# Nanobody against a Helicobacter thioesterase domain protein: a review of substitutions

The target is a thioesterase domain-containing protein from Helicobacter. The site poses a mixed chemical problem: oily side chains on a helix sit beside an acidic residue and a tryptophan, while a nearby stretch offers polar backbone groups. A binder has to cover the grease without burying a charge badly, and still satisfy the polar edge. Nothing here was tested at the bench; the structures and the effects on binding all come from computation.

Target sequence: MYQTRIYYEDTDCGGIVYHSNYLKYCERARSEWFFSQGILPQQNNIGFVVKNMTLDFLSPAKLGDLLTIHTEILEQKNVSITLKQTILRDSLQKNSLEKSDSKPIFTAIITLVCLESTTQRITKIPQWAKEIFQISH

Starting nanobody sequence: QVQLVESGGGLVQAGGSLRLSCAASGSISGANSMGWYRQAPGKQRELVAAILRKKTPIYADSVKGRFTLSRDNAKNTVYLQMNSLKPEDTAVYYCNVYDGTSYWGQGTQVTVSS

Predicted starting complex, target first:
Amino acid sequence: MYQTRIYYEDTDCGGIVYHSNYLKYCERARSEWFFSQGILPQQNNIGFVVKNMTLDFLSPAKLGDLLTIHTEILEQKNVSITLKQTILRDSLQKNSLEKSDSKPIFTAIITLVCLESTTQRITKIPQWAKEIFQISH
Amino acid sequence: QVQLVESGGGLVQAGGSLRLSCAASGSISGANSMGWYRQAPGKQRELVAAILRKKTPIYADSVKGRFTLSRDNAKNTVYLQMNSLKPEDTAVYYCNVYDGTSYWGQGTQVTVSS
């Protein structure tokens, strides 16, 4: 579980989060699986790159909102992993009838492939990454 | 603050064994990870082995099957047993503990001669 506050830099001139920033929050969330263990998500010349993503923008976030990003593994193959990333919003200034949203404001289905950086070839997911995936989901 | 003191490095012939020790000045039982990295001259520091929060050891592919990571919480010590050493294992080995802050030892030299 990863959380981030929405600041001025995250918003456009209309006062809501610019849509591409949701992808940054998702990337930070999955990287924190590694960082929370003190381990880089790219090491020993092995890392992950996005192969594809399907995104749904369901509701806007705005200045001061606290976003919670949930990441779950949908499928893990020998060289790839498919994740569902879901963002929930808790508005800083809400009336007493409002709660943290139980419905996502953003969802993503993201497939990552494991890449060996010196050859630029797709490679098997290494043990160090598999163990992080097992701990984190 | 946790201070880490490494020992057990040295010169060894290929095929030989060494055991590295890392003594911590405080408890390491609550750490998110603990383990060993290494750095050869002109190369980036690389992960060798770590024990993660669920106590499952992880290893770099290059050392899996040859190196064994263990810990003794009563002694606040992390060990790296290195067997079947190769010249490619020559590096400075650093102990690392992560508990939200990353602590590093001073490094111990391992040299594997052919």
């Amino acid at each position: 579980m990863y959380q981030t506050r929405i600041y001025y830099e995250d918003t456009d001139c209309g006062g809501i989060v610019y849509h591409s920033n949701y992808l940054k929050y998702c990337e930070r969330a999955r990287s924190e699986w590694f960082f929370s263990q003190g381990i880089l998500p790219q090491q020993n010349n092995i890392g992950f790159v996005v192969k594809n993503m399907t995104l749904d923008f369901l509701s806007p976030a705005k200045l001061g909102d606290l976003l919670t990003i949930h990441t779950e593994i949908l499928e893990q193959k020998n060289v790839s992993i498919t994740l569902k990333q879901t963002i929930l919003r808790d508005s800083l200034q809400k009336n007493s009838l409002e709660k943290s949203d139980s419905k996502p404001i953003f969802t993503a289905i993201i497939t990552l492939v494991c890449l060996e950086s010196t050859t630029q070839r797709i490679t098997k997911i290494p043990q160090w990454a598999k163990e992080i995936f097992q701990i984190s989901h | 603050q946790v201070q880490l003191v490494e020992s057990g490095g040295g010169l060894v012939q290929a095929g030989g064994s060494l055991r590295l020790s890392c003594a911590a000045s405080g408890s390491i039982s609550g750490a998110n990870s603990m383990g060993w990295y290494r750095q050869a001259p002109g190369k980036q520091r690389e992960l060798v082995a770590a024990i993660l929060r669920k106590k499952t050891p992880i290893y770099a592919d290059s050392v899996k099957g040859r190196f064994t990571l263990s810990r003794d919480n009563a002694k606040n010590t992390v060990y790296l047993q290195m067997n079947s050493l190769k010249p490619e294992d020559t590096a400075v080995y650093y102990c690392n503990v992560y508990d939200g802050t990353s602590y590093w030892g001073q490094g111990t030299q391992v040299t594997v001669s052919s």

Numbering runs sequentially along each chain, so nanobody positions do not follow a standard antibody scheme. On the target, I132 and I135 supplied the helical grease, with E131 and W128 alongside and I39 in a nearby loop. F35, S36, Q37 and G38 formed the polar edge. In the starting model, binder CDR2 (L52, R53, K54, T56, P57, I58, Y59) covered most of the helix. CDR1 residues N32 and S33 used their side chains to hydrogen-bond the backbones of S36 and Q37, and CDR3 residue Y98 lay against Q37 and G38.

## R53N + Y98M

This mutant changed CDR2 and CDR3 together, and was computed to be strongly unfavorable. In the parent sequence, the backbone of R53 hydrogen-bonded Q37, and the ring of Y98 covered Q37 and G38. The mutant gave no trustworthy placement, so its new contacts are unknown. Methionine lacks tyrosine's aromatic ring and hydroxyl, which may have mattered, but the two substitutions cannot be separated.

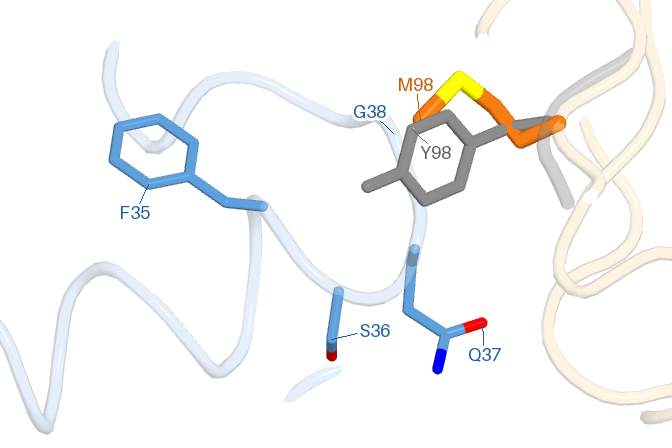
Binder substitution Y98M laid onto the earlier pose, with the old side chain gray, the new one orange, and target residues F35, S36, Q37 and G38 blue. These views use one predicted model apiece and draw its polar contacts as dashes; the description keeps to bonds found in a majority of the models.

## L52W + T56E

Both substitutions fell in CDR2, and the pair was computed to be strongly unfavorable. L52 had covered target I135, and T56 had rested on target E131. The model could not settle on a position for either replacement. Placing a glutamate near E131 probably invited repulsion between like charges, though the much bulkier tryptophan could equally have contributed.

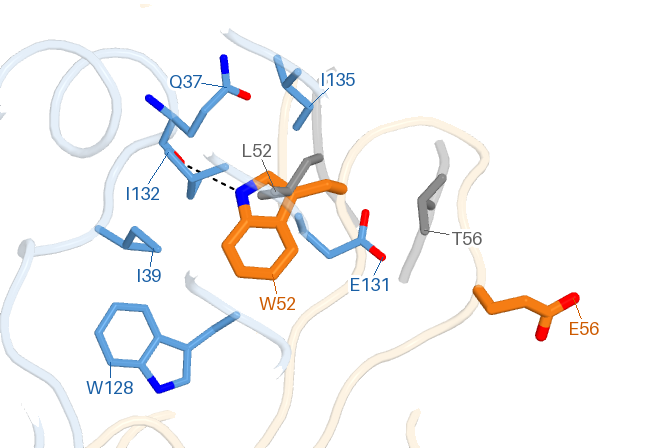
Binder substitutions L52W and T56E near target residues Q37, I39, W128, E131, I132 and I135.

## T56I

Made alone, this CDR2 substitution was computed to be favorable, and it was carried forward. T56 had touched only E131; I56 kept that contact and reached I135 as well. The likely reason is that a larger, wholly nonpolar side chain suited the neighboring isoleucine better than threonine did.

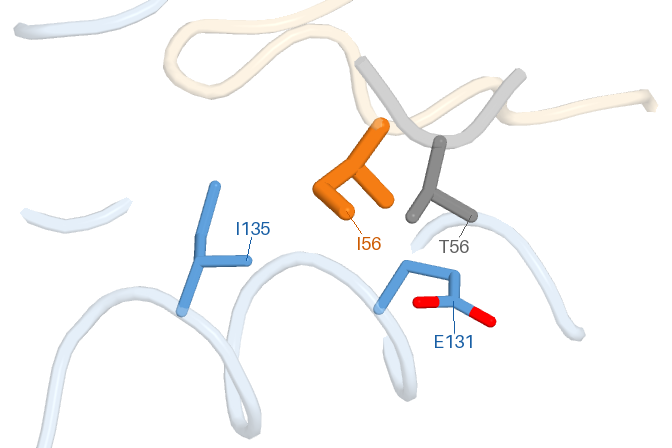
Binder substitution T56I beside target residues E131 and I135.

## S33N + L52F

Tested on the parent sequence now carrying I56, this pair was computed to be strongly unfavorable. N33 kept the side-chain hydrogen bond to the backbone of Q37 and added one to the Q37 side chain. F52 gave up Q37 but touched I39, E131, I132 and I135. Elsewhere, I58 gained contact with Q127, and Y98 gained a hydrogen bond to the backbone of F35. Against that, N32 lost its bond to S36, and I56 lost both E131 and I135. The larger phenyl group may have displaced I56, but this mutant alone could not say which substitution was to blame.

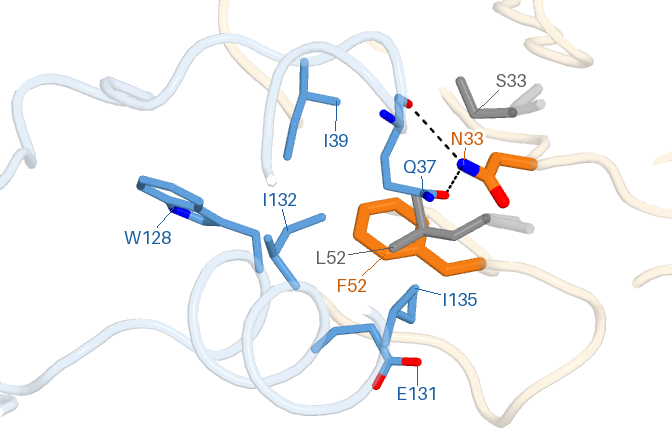
Binder substitutions S33N and L52F near target residues Q37, I39, W128, E131, I132 and I135.

## S33N

Here the CDR1 substitution stood alone, and it was computed to be roughly neutral, so S33 was retained. The added hydrogen bond to Q37 appeared again, as did the one from Y98 to the backbone of F35. N32 again lost its bond to S36, and I56 lost E131 while keeping I135. Polar gains and losses may simply have offset each other. The comparison also shifted suspicion for the previous result toward L52F.

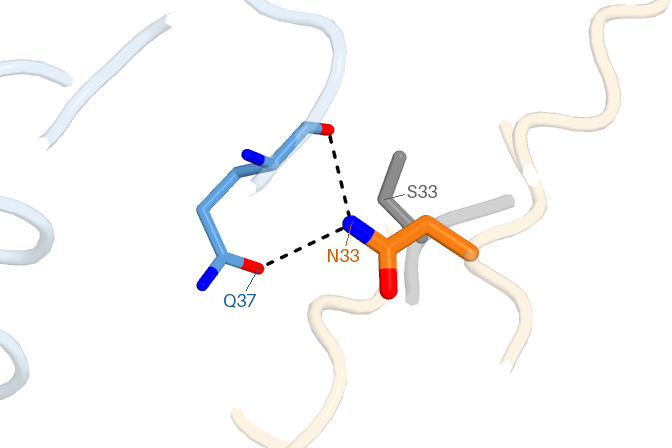
Binder substitution S33N facing target residue Q37.

## I56Y + Y98L

This pair, one substitution in CDR2 and one in CDR3, was computed to be strongly unfavorable. The parent sequence had I56 against E131 and I135, and Y98 against Q37 and G38. Neither new side chain could be placed reliably. Tyrosine brought size and a polar hydroxyl to the oily spot, while leucine took aromaticity away from the polar edge. Either change might have hurt, and the pair does not reveal which.

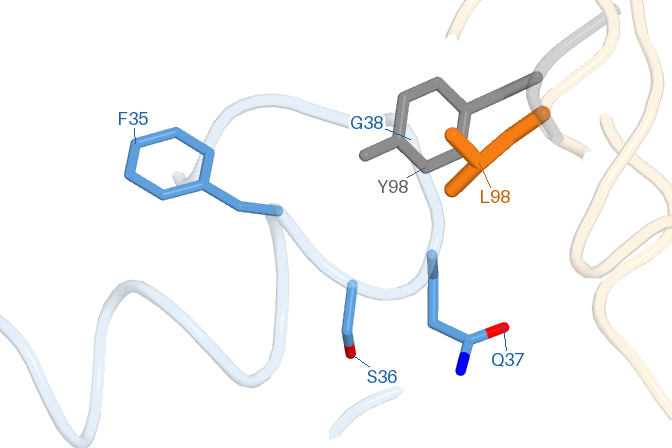
Binder substitution Y98L near target residues F35, S36, Q37 and G38.

## L52I + P57I

These two CDR2 substitutions together were computed to be favorable and became part of the parent sequence. I52 held on to Q37 and I135 but gave up I132. P57 had made only slight contact with Q127 and E131, whereas the backbone of I57 hydrogen-bonded Q127. R53 and K54 also gained contact with I135. The fuller cover over I135 may explain the gain, but credit cannot be divided between the two.

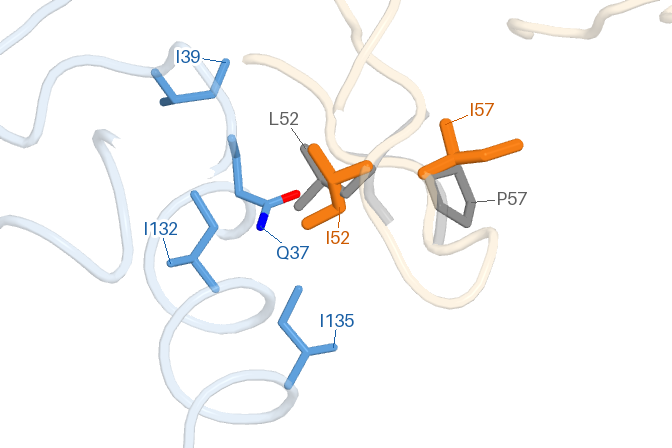
Binder substitutions L52I and P57I near target residues Q37, I39, I132 and I135.

## S33R + I52L

This mutant altered CDR1 and returned position 52 to leucine; it was computed to be strongly unfavorable. S33 had hydrogen-bonded the Q37 backbone, and I52 had covered Q37 and I135. No dependable pose emerged. Since leucine had been accommodated at 52 earlier, the large, charged arginine is the likelier problem, though that remains an inference.

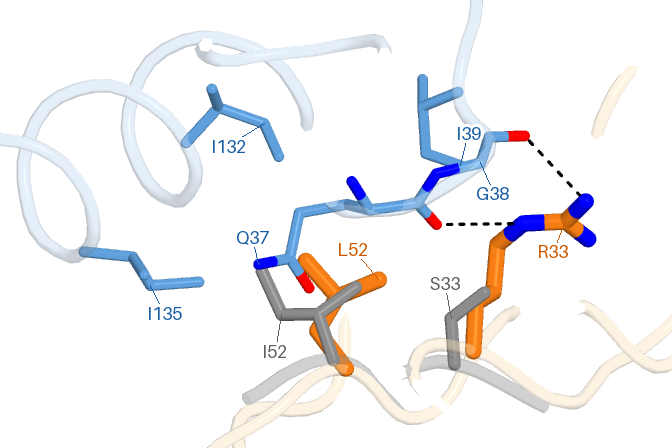
Binder substitutions S33R and I52L near target residues Q37, G38, I39, I132 and I135.

## R53L + K54R

Two neighboring CDR2 residues changed, and the result was computed to be strongly unfavorable. L53 preserved the backbone hydrogen bond to Q37 and the packing on Q37 and I135, but lost the bond that the arginine side chain had made to the backbone of I135. R54 lost the contact K54 had made with I135. K64 also left Q127, while the backbone of L47 gained a hydrogen bond to Q43. Leucine's side chain cannot hydrogen-bond, which plausibly accounts for part of the penalty.

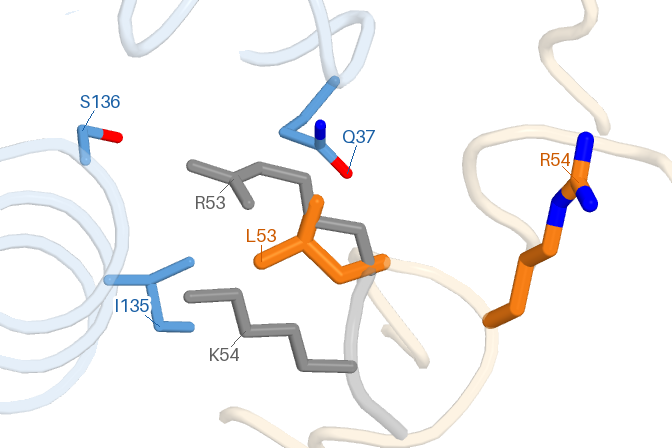
Binder substitutions R53L and K54R near target residues Q37, I135 and S136.

## K55G + I58L

This CDR2 pair was computed to be favorable and was carried forward. Position 55 had no lasting target contact before or after. I58 had covered W128 and E131; L58 kept both and added I39 and I132. That wider nonpolar contact makes L58 the more visible source of the gain, but K55G was never tested separately and may have helped.

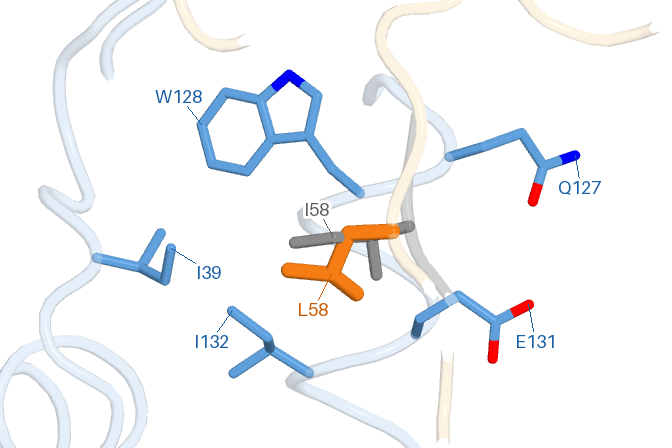
Binder substitution I58L near target residues I39, Q127, W128, E131 and I132.

## I52D + R53D

Two aspartates in CDR2 were computed to be strongly unfavorable. I52 had covered Q37 and I135, while R53 had packed on the same residues, hydrogen-bonded Q37 through its backbone, and bonded the I135 backbone through its side chain. The mutant had no reliable pose. A charged group is a poor match for the grease around I135, which probably counted against D52; the share due to D53 is unknown.

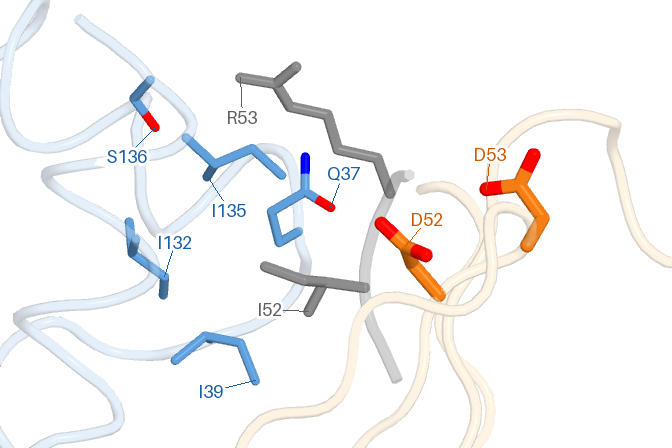
Binder substitutions I52D and R53D laid onto the earlier pose, near target residues Q37, I39, I132, I135 and S136.

## L58F + Y98E

Joining a CDR2 and a CDR3 substitution, this mutant was computed to be strongly unfavorable. L58 had spanned I39, W128, E131 and I132, and Y98 had covered Q37 and G38. Neither replacement settled into a believable position. Glutamate removed the aromatic ring at 98 and added a charge, a plausible cost, but F58 may have contributed too.

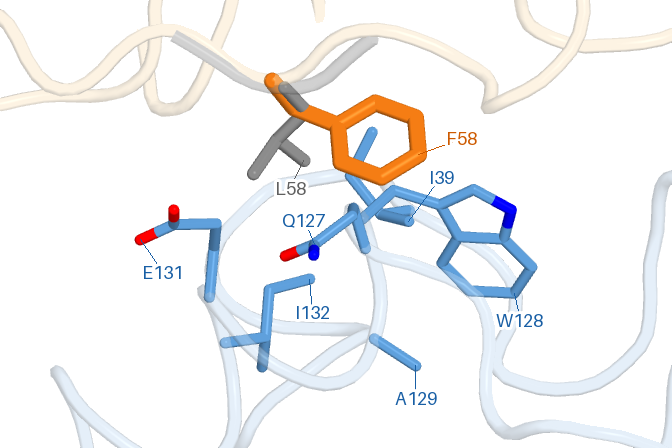
Binder substitution L58F laid onto the earlier pose, near target residues I39, Q127, W128, A129, E131 and I132.

## N32Q + L58E

This pairing of CDR1 and CDR2 substitutions was computed to be strongly unfavorable. N32 had hydrogen-bonded the S36 backbone, and L58 had covered its four target residues. Again the model offered no secure placement. An acid at 58 would have faced oily neighbors and the like charge of E131, a probable liability, although the effect of Q32 cannot be excluded.

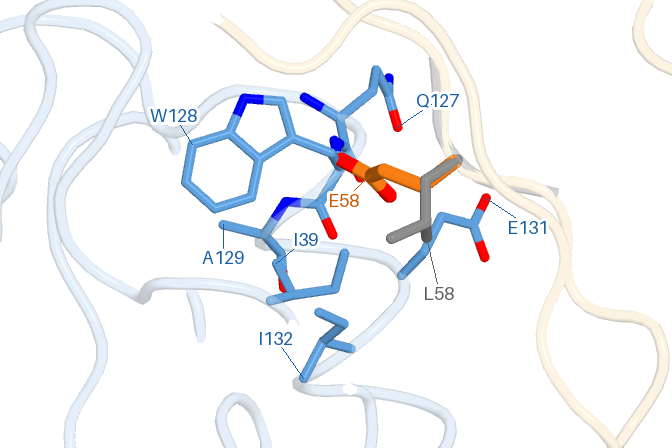
Binder substitution L58E laid onto the earlier pose, near target residues I39, Q127, W128, A129, E131 and I132.

## L58P

Changed by itself, position 58 gave a clearer reading: proline was computed to be strongly unfavorable. P58 still touched W128 and E131 but lost I39 and I132, and R53 lost I135. The smaller side chain presumably covered less of the oily surface.

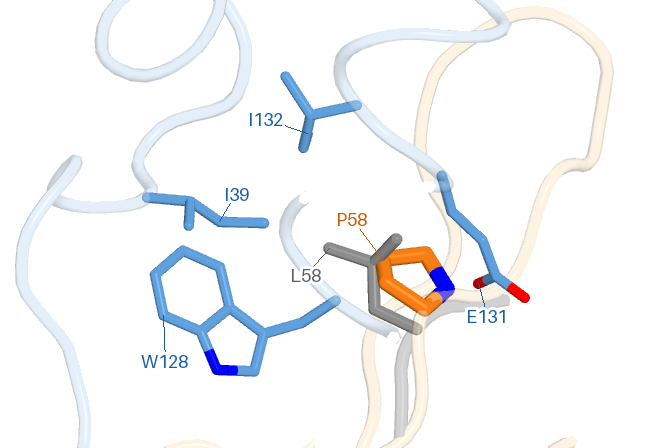
Binder substitution L58P near target residues I39, W128, E131 and I132.

## Y59W

This single substitution at the end of CDR2 was computed to be about neutral, and Y59 stayed. Y59 had only grazed W128, whereas W59 packed on Q127 and hydrogen-bonded it through its backbone. The contacts do not explain why these additions brought no predicted benefit.

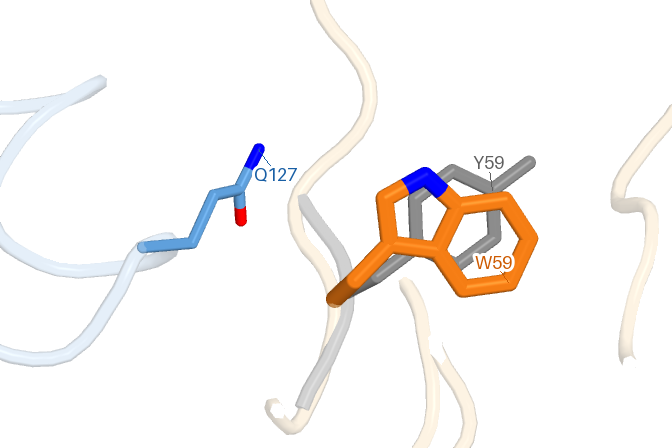
Binder substitution Y59W beside target residue Q127.

## I56L + Y98H

This CDR2 and CDR3 pair was computed to be unfavorable, though less severely than many others, and was not adopted. L56 still covered E131 and I135, and H98 still covered Q37 and G38. The one recorded loss was the N32 hydrogen bond to the S36 backbone. That loss also accompanied the neutral S33N, so it is not a sufficient explanation, and the contacts leave the cause open.

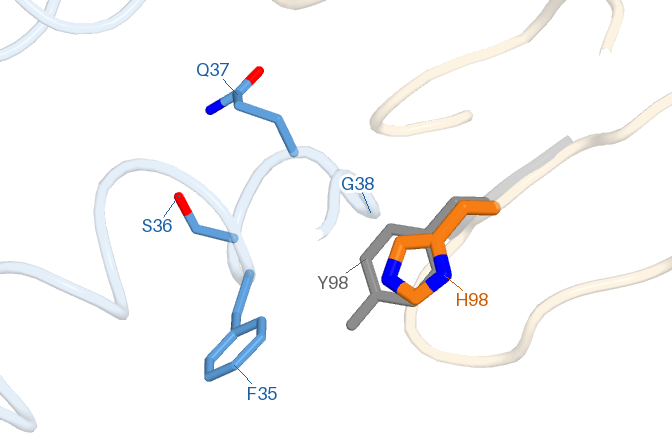
Binder substitution Y98H near target residues F35, S36, Q37 and G38.

## The resulting design

The best design carried L52I, K55G, T56I, P57I and I58L, and was computed to be far more favorable than the starting nanobody.

Final nanobody sequence: QVQLVESGGGLVQAGGSLRLSCAASGSISGANSMGWYRQAPGKQRELVAAIIRKGIILYADSVKGRFTLSRDNAKNTVYLQMNSLKPEDTAVYYCNVYDGTSYWGQGTQVTVSS

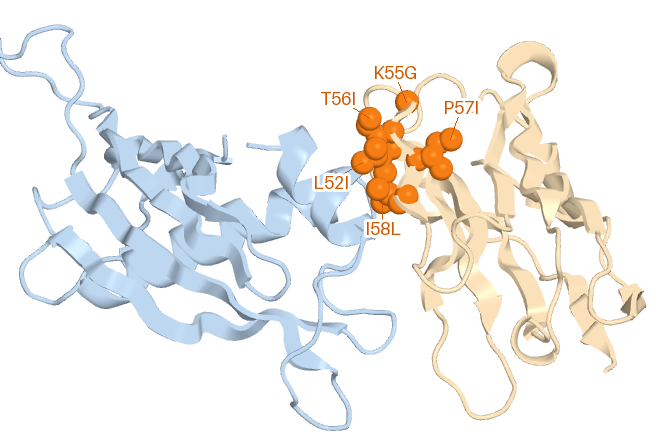
The whole final complex, with the target pale blue, the binder pale orange, and the side chains that differ from the start shown as orange spheres.

## What this target wants from a binder

The predictions favored a nonpolar CDR2 surface against the helix. Position 56 suited isoleucine, which covered E131 and I135. Position 58 favored leucine, spanning I39, W128, E131 and I132; proline there was clearly unfavorable, while phenylalanine and glutamate failed only in combinations. At position 52, isoleucine did well alongside P57I, and the evidence leaned against phenylalanine. Tryptophan and aspartate at 52 also appeared only in failed pairs, so they are best treated with caution.

The polar edge asked for something different. Keeping R53 and K54 looked prudent, since R53 joined Q37 to the I135 backbone and K54 covered I135, though their separate worth was not resolved. N32 and S33 supplied side-chain hydrogen bonds to the backbones of S36 and Q37; asparagine at 33 was tolerated without predicted gain. Y98 deserved to stay aromatic and uncharged as a working assumption, because every mutant that replaced it fared worse, always with a second substitution present.

Beyond these, L47 covered W128 and Q43 from the framework, and position 59 accepted tyrosine or tryptophan equally. The main things to avoid, as far as the models show, are acids facing E131 or the isoleucines, and substitutions that shrink cover over I39 and I132.